# Mutations at a nanobody interface with a DUF1579 domain-containing protein

The target is a DUF1579 domain-containing protein from Alphaproteobacteria.

Target sequence: MLMTLTLIAALQTAPVAPPAPIDCSDPDHRAFDFWLGDWDVRQTGSEAVVAHSVISSTAGGCAIEEDYRQTVGPGGAPLTYHGVSFSVFDARRGEVWRQFYIDSGGGVTVFEGGVGDGAMVLVASGQPGAMQRMTVAAQADGSVRQQGESSTDGGATWTPGYDFTYRRR

Starting nanobody, numbered sequentially along the chain: QVQLQESGGGLVQAGGSLRLSCAASGFTFGKYRDGWYRQAPGKEREFVAWIDDSGDIEYADSVKGRFTISRDNAKNTVYLQMNSLKPEDTAVYYCARIEFQAYGLKEYWGQGTQVTVSS

Computed backbone of the complex, before any changes:
């Protein structure tokens, strides 16, 4: 009994190598770079520009910053909507992408996810069963498609929301 | 699930008045706008007026001074008072609730009510 406890204690005191420095230029940190740009945002399938978005690299390349401004709503109605975010690859806490999104409605949305099937897929959970999913994908023509969906049943079914095509200004 | 039902459309002579109603059922968390939109034959659907959850209001330029939007919170109902009607106001009028969420909007639409303004 005493020798077993001593052996366990010795193993617990073995040196742990310090983690390697994070290299924000590596491929995992660059996975969302296709979104960088100064964009006109349109409803997919429409010529109407509804928003402008500036997506830029910040924090020494470790984060992607978003400034999203929508000025046209349904039926051509004027809209003042401003969303901002930071997106980061969290290399030390699960190797996942996180986005902290705040908007002019006072909303706070925290997304998690990563690259799958050629797209960035980010999911946020709110009240029980309520979820939002955002899919952001580079297109062959150099545009970026961003699709939003919502769920009220914990992700079992998804209702389409917005569908935007980003084109460089 | 939000559901919307319009009423109060009809035929009216130019210079006349109508009052549209939009009864909402269901519940919205967070910020939203209730509003009116219209679609004339062969034209795109266009914005008319909205009122938000805080009571702020916006009108299309073409209806300012003639139309008034209001809400009765006890009845969960939005009204559009339309005065000094013109033949150009002839359209199907739709009620909509717009909920704000990350990256924009979730839309709920009524079935529409016809307004016809005769000269």
């Amino acid at each position: 009994m005493l020798m077993t406890l001593t052996l366990i204690a010795a193993l617990q005191t073995a040196p742990v190598a310090p983690p390697a420095p994070i290299d924000c230029s590596d491929p995992d940190h660059r996975a969302f770079d296709f979104w960088l740009g100064d964009w006109d945002v349109r409803q997919t399938g429409s010529e109407a520009v509804v928003a402008h978005s500036v997506i830029s690299s910040t924090a020494g390349g470790c984060a992607i910053e978003e400034d999203y401004r929508q000025t046209v709503g349904p039926g051509g109605a004027p809209l003042t909507y401003h969303g901002v975010s930071f997106s980061v690859f969290d290399a030390r806490r699960g190797e996942v992408w996180r986005q902290f999104y705040i908007d002019s409605g006072g909303g706070v949305t925290v997304f998690e996810g990563g690259v799958g099937d050629g797209a960035m897929v980010l999911v946020a959970s709110g009240q029980p069963g309520a979820m939002q999913r955002m899919t952001v994908a580079a297109q062959a023509d150099g545009s970026v498609r961003q699709q939003g969906e919502s769920s009220t049943d914990g992700g079992a079914t998804w209702t389409p929301g917005y569908d935007f095509t980003y084109r460089r200004r | 699930q939000v559901q919307l039902q319009e009423s109060g459309g009809g035929l009216v002579q130019a210079g006349g008045s109508l009052r549209l109603s939009c009864a909402a059922s269901g519940f919205t968390f967070g910020k939203y706008r209730d509003g009116w939109y219209r679609q004339a034959p062969g034209k795109e659907r266009e914005f008319v007026a909205w009122i938000d959850d805080s009571g702020d209001i916006e009108y299309a330029d073409s209806v300012k001074g003639r139309f008034t939007i209001s809400r009765d919170n006890a009845k969960n109902t939005v009204y559009l008072q339309m005065n000094s009607l013109k033949p150009e106001d002839t359209a199907v009028y739709y009620c909509a609730r717009i909920e704000f969420q990350a990256y924009g909007l979730k839309e709920y639409w009524g079935q529409g009510t016809q307004v016809t303004v005769s000269s």

All structures here are predicted, and every binding outcome is computed from them rather than measured.

## CDR1 and the CDR3 loop

The first mutant has serine in place of the binder's Gly30, in CDR1, and leucine in place of Glu107, in CDR3. The modelled interaction gets stronger. The starting nanobody cannot be placed reliably on the target, whereas the mutant settles with Leu107 against target Pro74, and Ser30 makes no lasting contact. A nonpolar side chain plausibly suits the proline ring better than a carboxylate, although the two mutations are not tested apart. This mutant becomes the working design.

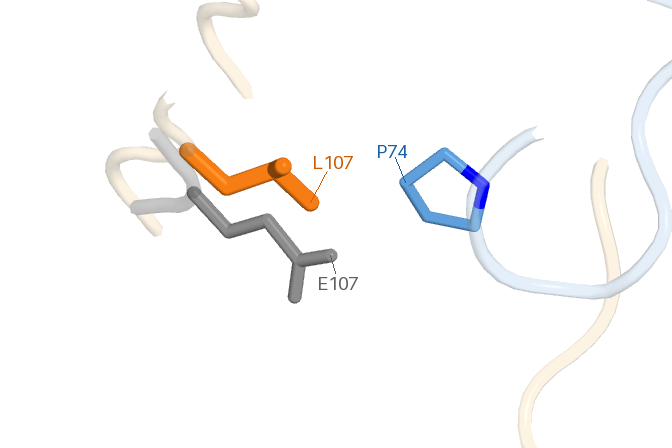
Leucine in place of Glu107 beside target Pro74, with the old side chain in gray, the new one in orange and the target in blue. Here and below, any dashes link polar atoms that lie close in one sampled model; a bond that most other predictions lack is treated as absent in the text.

With aspartate in place of Tyr103 and arginine in place of Leu105, both in CDR3, the modelled interaction gets much weaker. In the working design, Tyr103 hydrogen-bonds to target Glu66 and Gln99 and lies among the target's Tyr68, Tyr101, Met134, Gln146 and Tyr162, while its backbone bonds to target Tyr81 and Tyr101. Leu105 rests on target Pro74 and Leu79. The mutant has no dependable pose, perhaps because charges are costly on these largely aromatic and aliphatic surfaces.

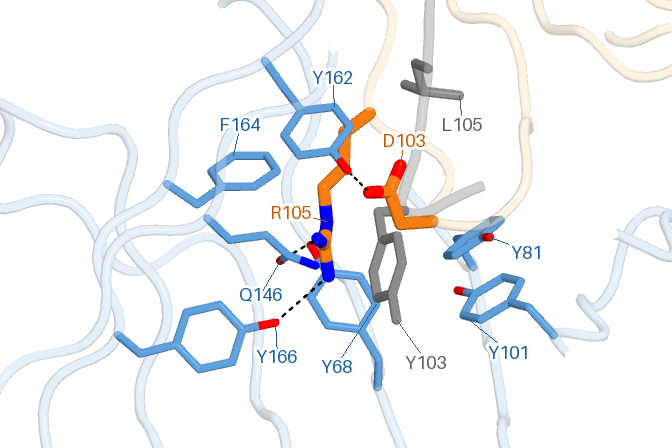
Aspartate in place of Tyr103 and arginine in place of Leu105, with target Tyr68, Tyr81, Tyr101 and Tyr162.

Glutamate in place of Leu105, together with arginine in place of Lys106, weakens the modelled interaction. The mutations remove the leucine that covers target Pro74 and Leu79 and the lysine that hydrogen-bonds to target Ser150. Arginine keeps the positive charge, so glutamate seems the likelier cause, but the pose is too uncertain to tell.

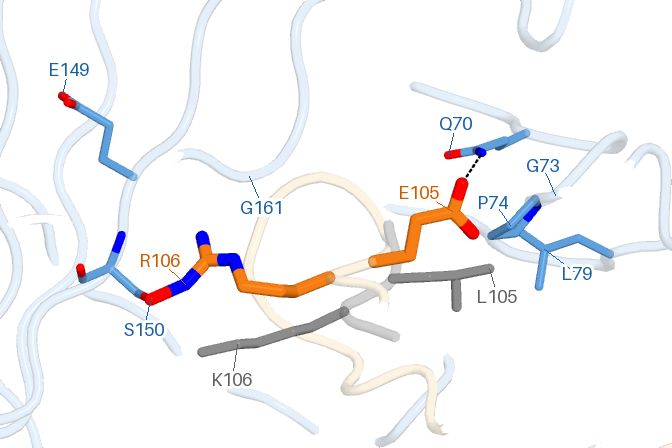
Glutamate in place of Leu105 and arginine in place of Lys106, with target Pro74, Leu79 and Ser150.

Another mutant carries phenylalanine in place of both Tyr103 and Leu105. Its modelled interaction is much weaker, and no trustworthy pose emerges. Position 103 loses the hydroxyl available to target Glu66 and Gln99, while position 105 presents a broad, rigid ring where leucine met target Pro74 and Leu79. Either change could be responsible.

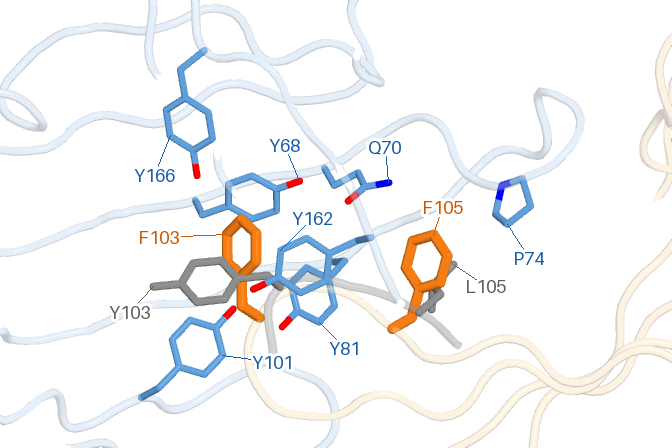
Phenylalanine in place of Tyr103 and Leu105, with target Tyr68, Pro74, Tyr81 and Tyr101.

Tryptophan in place of Tyr103, with phenylalanine in place of Gly104, also leaves the modelled interaction much weaker. Gly104 only grazes target Gln70 and Tyr81, but it adjoins the closely surrounded Tyr103. Two enlarged neighbors may prevent the loop from seating, although the mutant gives no reliable structure in which to check this. The working design stays as it is.

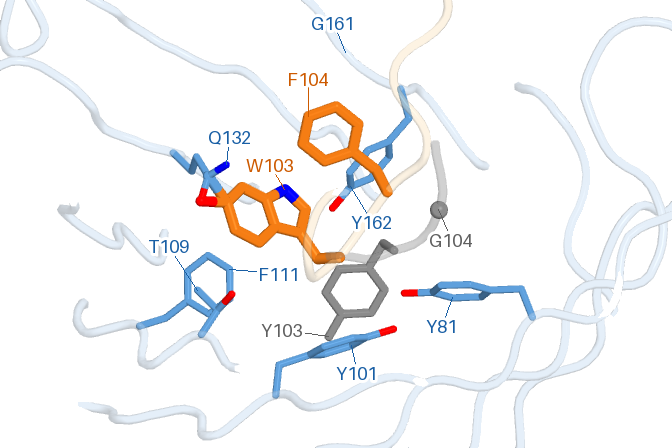
Tryptophan in place of Tyr103 and phenylalanine in place of Gly104, with target Tyr81, Tyr101, Phe111 and Tyr162.

## CDR2 and the tip of CDR3

Threonine in place of Asp52, in CDR2, makes the modelled interaction much stronger. Neither residue keeps a contact with the target, but two appear elsewhere: the binder's framework Phe47 meets target Gly75, and its Trp50 meets target Ala77. The effect therefore seems indirect. Removing a charge or adding a branched side chain may help this face of the nanobody to settle. Thr52 joins the working design.

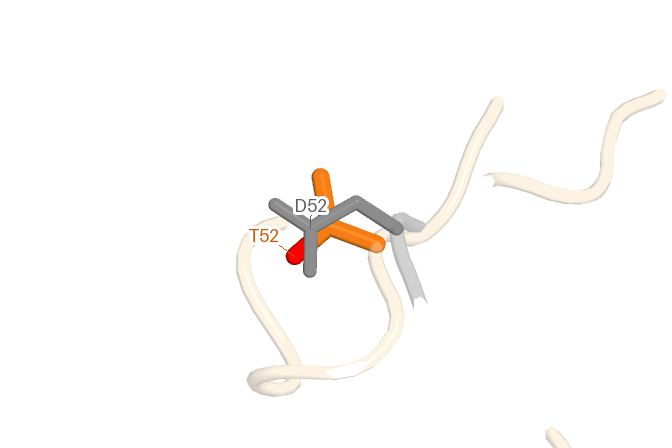
Threonine in place of Asp52, with no target residue near enough to be drawn.

With valine in place of Ala102, in CDR3, the modelled interaction becomes much weaker. Alanine sits against target Tyr101 and Phe111. Valine keeps both and reaches target Thr109, and binder Tyr103 gains a hydrogen bond to target Gln146. However, binder Phe47 and Glu58 lose their packing against target Gly75 and Pro78, respectively. Extra bulk beside Tyr103 may shift the nanobody, so that local gains come at the expense of distant contacts.

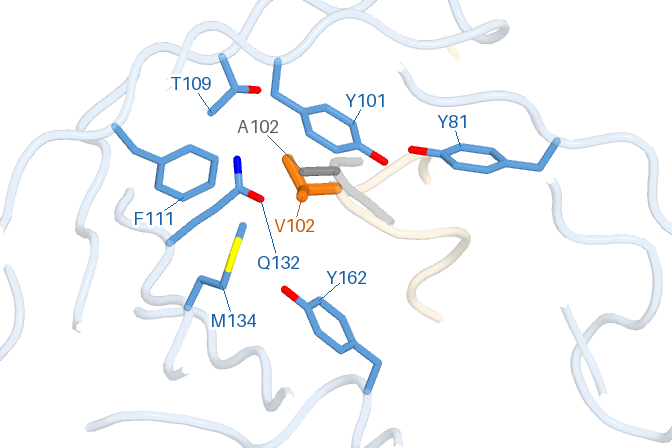
Valine in place of Ala102, with target Tyr101, Thr109 and Phe111.

The next mutant combines glycine in place of Ser54, in CDR2, with tyrosine in place of Gly104, and the modelled interaction weakens greatly. Position 54 has no stable target contact in either form. Gly104 in the working design makes a backbone hydrogen bond to target Tyr81, whereas the tyrosine lies against target Gly161 and Tyr162. Binder Arg33 and Tyr37 gain contacts, but Phe47 parts from target Gly75 and Trp50 from target Ala77, suggesting that the binder moves to accommodate the ring.

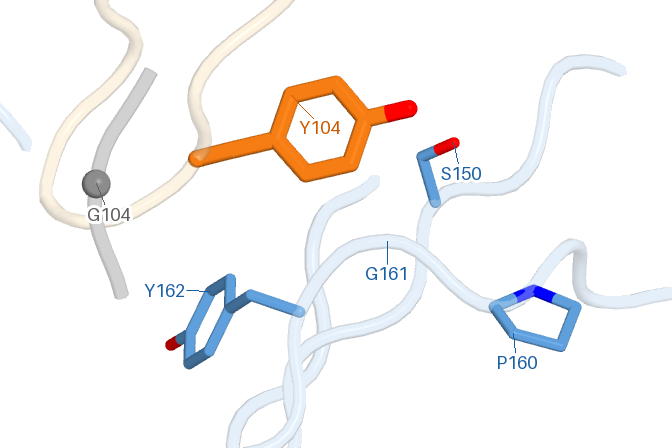
Tyrosine in place of Gly104 near target Ser150, Pro160, Gly161 and Tyr162, with the old binder superimposed on the new pose.

Phenylalanine in place of Ala102 gives a much weaker modelled interaction. The binder can no longer be positioned with confidence. The space that alanine's methyl group occupies against target Tyr101 and Phe111 is probably too small for a ring, and the working design keeps Ala102.

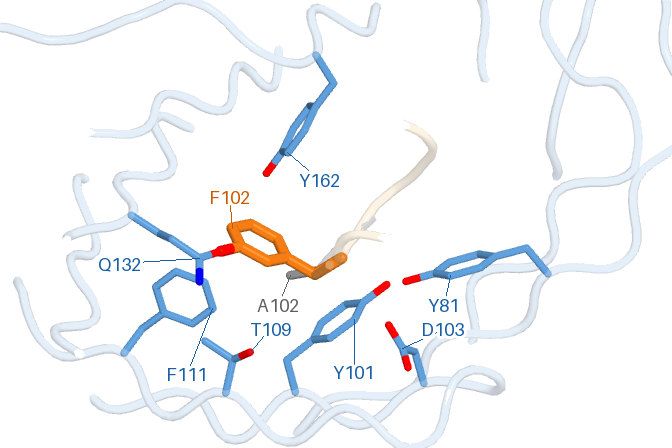
Phenylalanine in place of Ala102, with target Tyr81, Tyr101 and Phe111.

## Position 100 and the neighboring loops

Threonine in place of Glu58, in CDR2, and asparagine in place of Phe100, in CDR3, together strengthen the modelled interaction. Threonine touches target Pro78 just as glutamate does. Phe100 lies against target Tyr81 and Gly105, while asparagine only brushes target Asp103 and Gly105. These contacts do not explain the gain, and neither mutation can be credited alone. Both enter the working design.

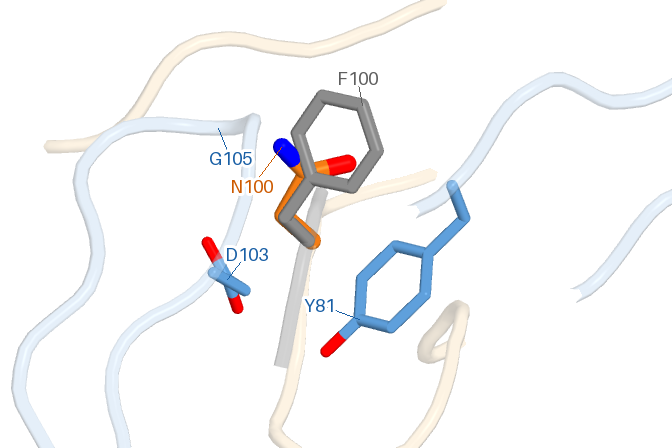
Asparagine in place of Phe100, with target Tyr81, Asp103 and Gly105.

The following mutant has methionine in place of Asp34, in CDR1, and phenylalanine back in place of Asn100. Again the modelled interaction gets stronger. The ring recovers its contacts with target Tyr81 and Gly105, although hydrogen bonds from binder Gln101 to target Gln132 and from the Gly104 backbone to target Tyr81 disappear. Position 34 has no persistent target contact, so any contribution from methionine presumably acts through the nanobody's own structure. Both mutations are carried forward.

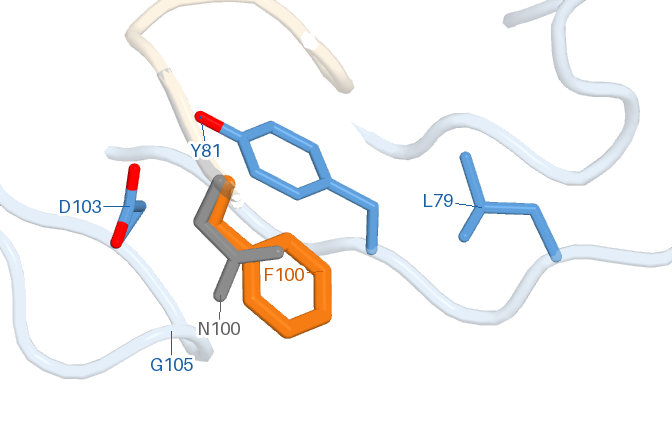
Phenylalanine in place of Asn100, with target Leu79, Tyr81, Asp103 and Gly105.

## The tyrosine-lined pocket and its surroundings

With arginine in place of Ala102 and methionine in place of Gly104, the modelled interaction is much weaker. Arginine forms a salt bridge with target Glu66 and a hydrogen bond to target Gln99, and methionine reaches target Gly161 and Tyr162. Yet the loop loses backbone hydrogen bonds from Gln101 to target Tyr81 and from Tyr103 to target Tyr101. The long side chains appear to displace the backbone, a cost that their new contacts may not repay.

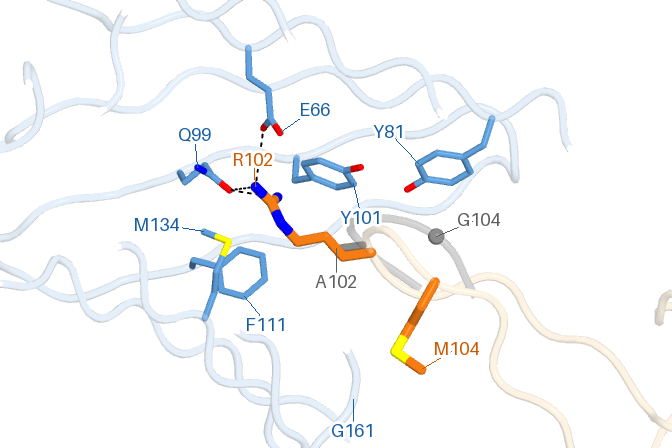
Arginine in place of Ala102 and methionine in place of Gly104, with target Glu66, Gln99, Tyr101 and Gly161.

Leucine in place of Trp50, in CDR2, paired with tyrosine in place of Lys106, sharply weakens the modelled interaction. The smaller leucine does not maintain tryptophan's contact with target Ala77, and the tyrosine trades lysine's hydrogen bond to target Ser150 for packing against target Gly161. Framework Tyr37 also loses its hydrogen bond and packing with target Pro74. Since both mutations remove a contact, both may contribute.

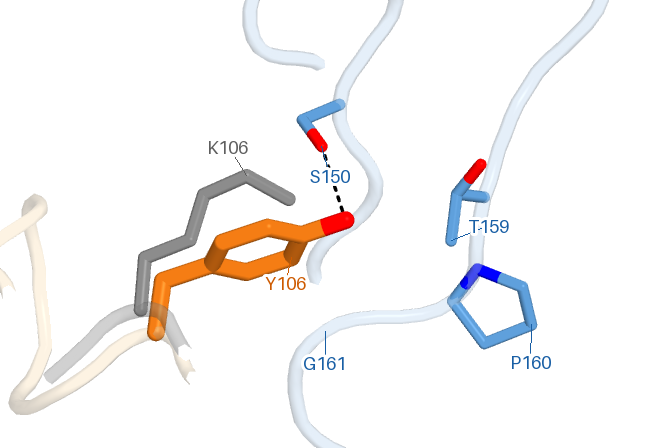
Tyrosine in place of Lys106, with target Ser150, Thr159, Pro160 and Gly161.

When tryptophan in place of Tyr103 is the only mutation, the modelled interaction gets much weaker. Of the tyrosine's partners only target Tyr162 remains, and its side-chain and backbone hydrogen bonds are all gone. Binder Gln101 also loses its contact with target Gln132, and Lys106 its bond to target Ser150. The indole is probably too wide for the pocket.

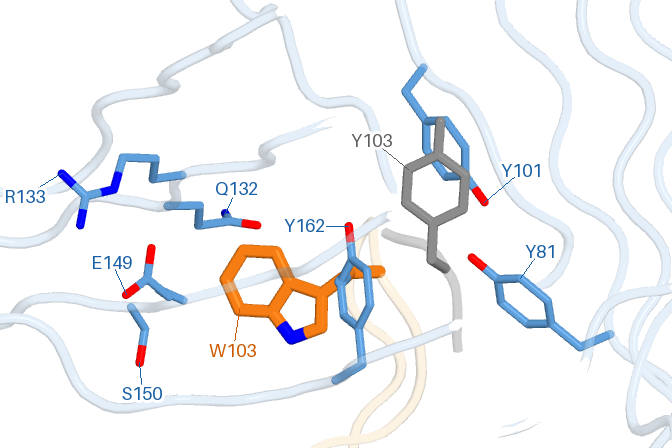
Tryptophan in place of Tyr103, with target Tyr81, Tyr101, Gln132 and Tyr162.

A mutant with asparagine in place of Thr58 and methionine in place of Gly104 shows a far weaker modelled interaction. Asparagine preserves the contact with target Pro78. Methionine extends to target Gly148, Glu149, Ser150, Gly161 and Tyr162, and the same backbone hydrogen bonds are lost as in the earlier Met104 mutant. The repetition suggests that a large side chain here pushes CDR3 out of position, although position 104 is never mutated alone.

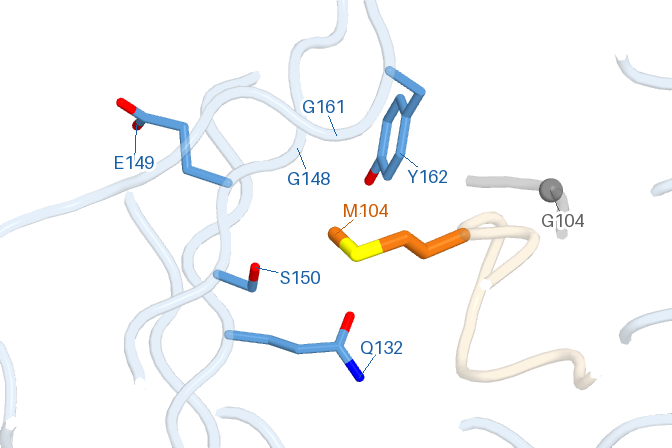
Methionine in place of Gly104 near target Gly148, Glu149, Ser150 and Tyr162, with the old binder superimposed on the new pose.

Valine in place of Ala102, now with methionine in place of Tyr103, leaves the modelled interaction essentially unchanged. Valine again reaches target Thr109. Methionine lacks the hydrogen bonds to target Glu66 and Gln99, but it keeps the backbone bonds and much of the packing, and adds target Phe164 and Tyr166. Because valine is so costly beside tyrosine, the two positions appear coupled: a flexible methionine may absorb the extra bulk. The working design retains Ala102 and Tyr103.

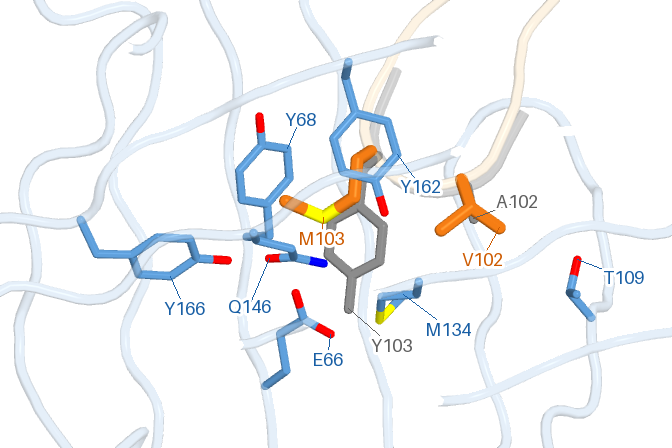
Valine in place of Ala102 and methionine in place of Tyr103, with target Glu66, Tyr68, Thr109, Tyr162 and Tyr166.

With serine in place of Phe100, the modelled interaction holds about steady. Serine makes only glancing contact with target Asp103 and Gly105, so the ring's packing against target Tyr81 seems dispensable. This hints that the earlier gains involving position 100 owe more to Thr58 and Met34. The working design keeps Phe100.

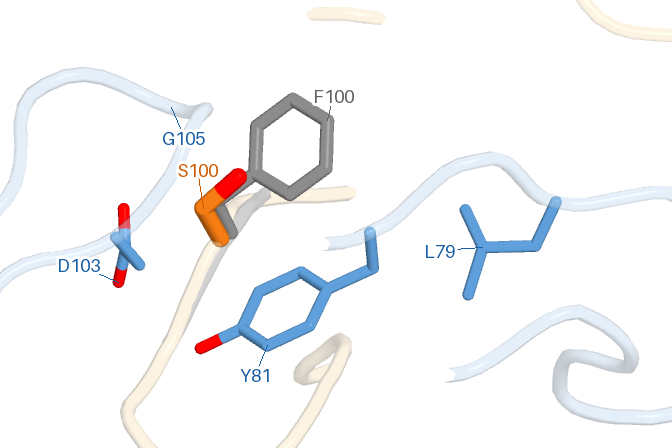
Serine in place of Phe100, with target Leu79, Tyr81, Asp103 and Gly105.

Methionine in place of Phe100, combined with arginine in place of Leu107, makes the modelled interaction much weaker. The mutant has no credible pose from which to read contacts. Since position 100 tolerates quite different residues, the likelier cause is the charged arginine where leucine rests on target Pro74. Neither mutation is kept.

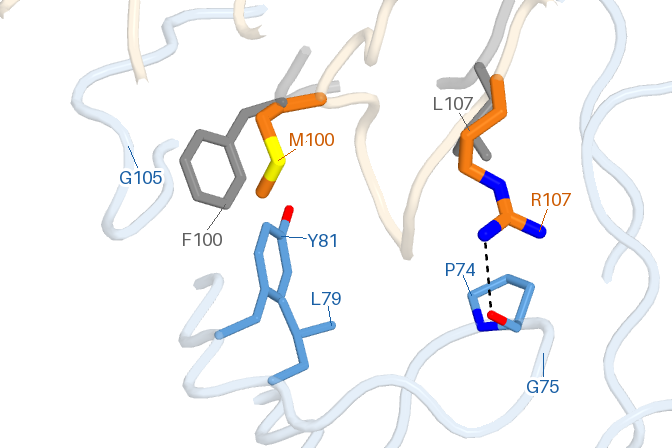
Methionine in place of Phe100 and arginine in place of Leu107, with target Pro74, Gly75, Leu79 and Tyr81.

## The interface as a whole

The highest-ranked design is the working design carrying Ser30, Met34, Thr52, Thr58 and Leu107. Its modelled interaction is much stronger than that of the starting nanobody.

Final sequence: QVQLQESGGGLVQAGGSLRLSCAASGFTFSKYRMGWYRQAPGKEREFVAWITDSGDITYADSVKGRFTISRDNAKNTVYLQMNSLKPEDTAVYYCARIEFQAYGLKLYWGQGTQVTVSS

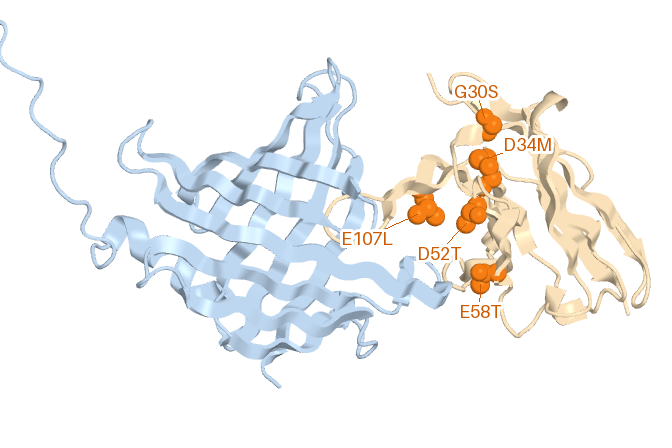
The final complex, with the target in pale blue, the binder in pale orange and side chains that differ from the start as orange spheres.

The predictions favor a binder whose CDR3 places Tyr103 in the target's tyrosine-lined pocket, bonded to target Glu66 and Gln99, with the loop backbone bonded to target Tyr81 and Tyr101. They favor small residues on either side, namely Ala102 and Gly104, although valine at 102 paired with methionine at 103 does about as well. Position 100 is more permissive and accepts serine as readily as phenylalanine.

Beyond the pocket, the favored designs cover the target segment from Pro74 to Leu79 with the binder's aliphatic Leu105 and Leu107, its aromatic Tyr37, Phe47 and Trp50, and Thr58, while Lys106 reaches target Ser150. Threonine is preferred to aspartate at binder position 52 even without a direct contact.

The predictions argue against phenylalanine at 102, tryptophan at 103, and valine at 102 beside Tyr103. On the less direct evidence of paired mutations, they also disfavor bulky residues at 104 and charges at 102, 103, 105 or 107. Added side-chain contacts appear to be worth little when they cost the loop its backbone hydrogen bonds or loosen the framework from the target.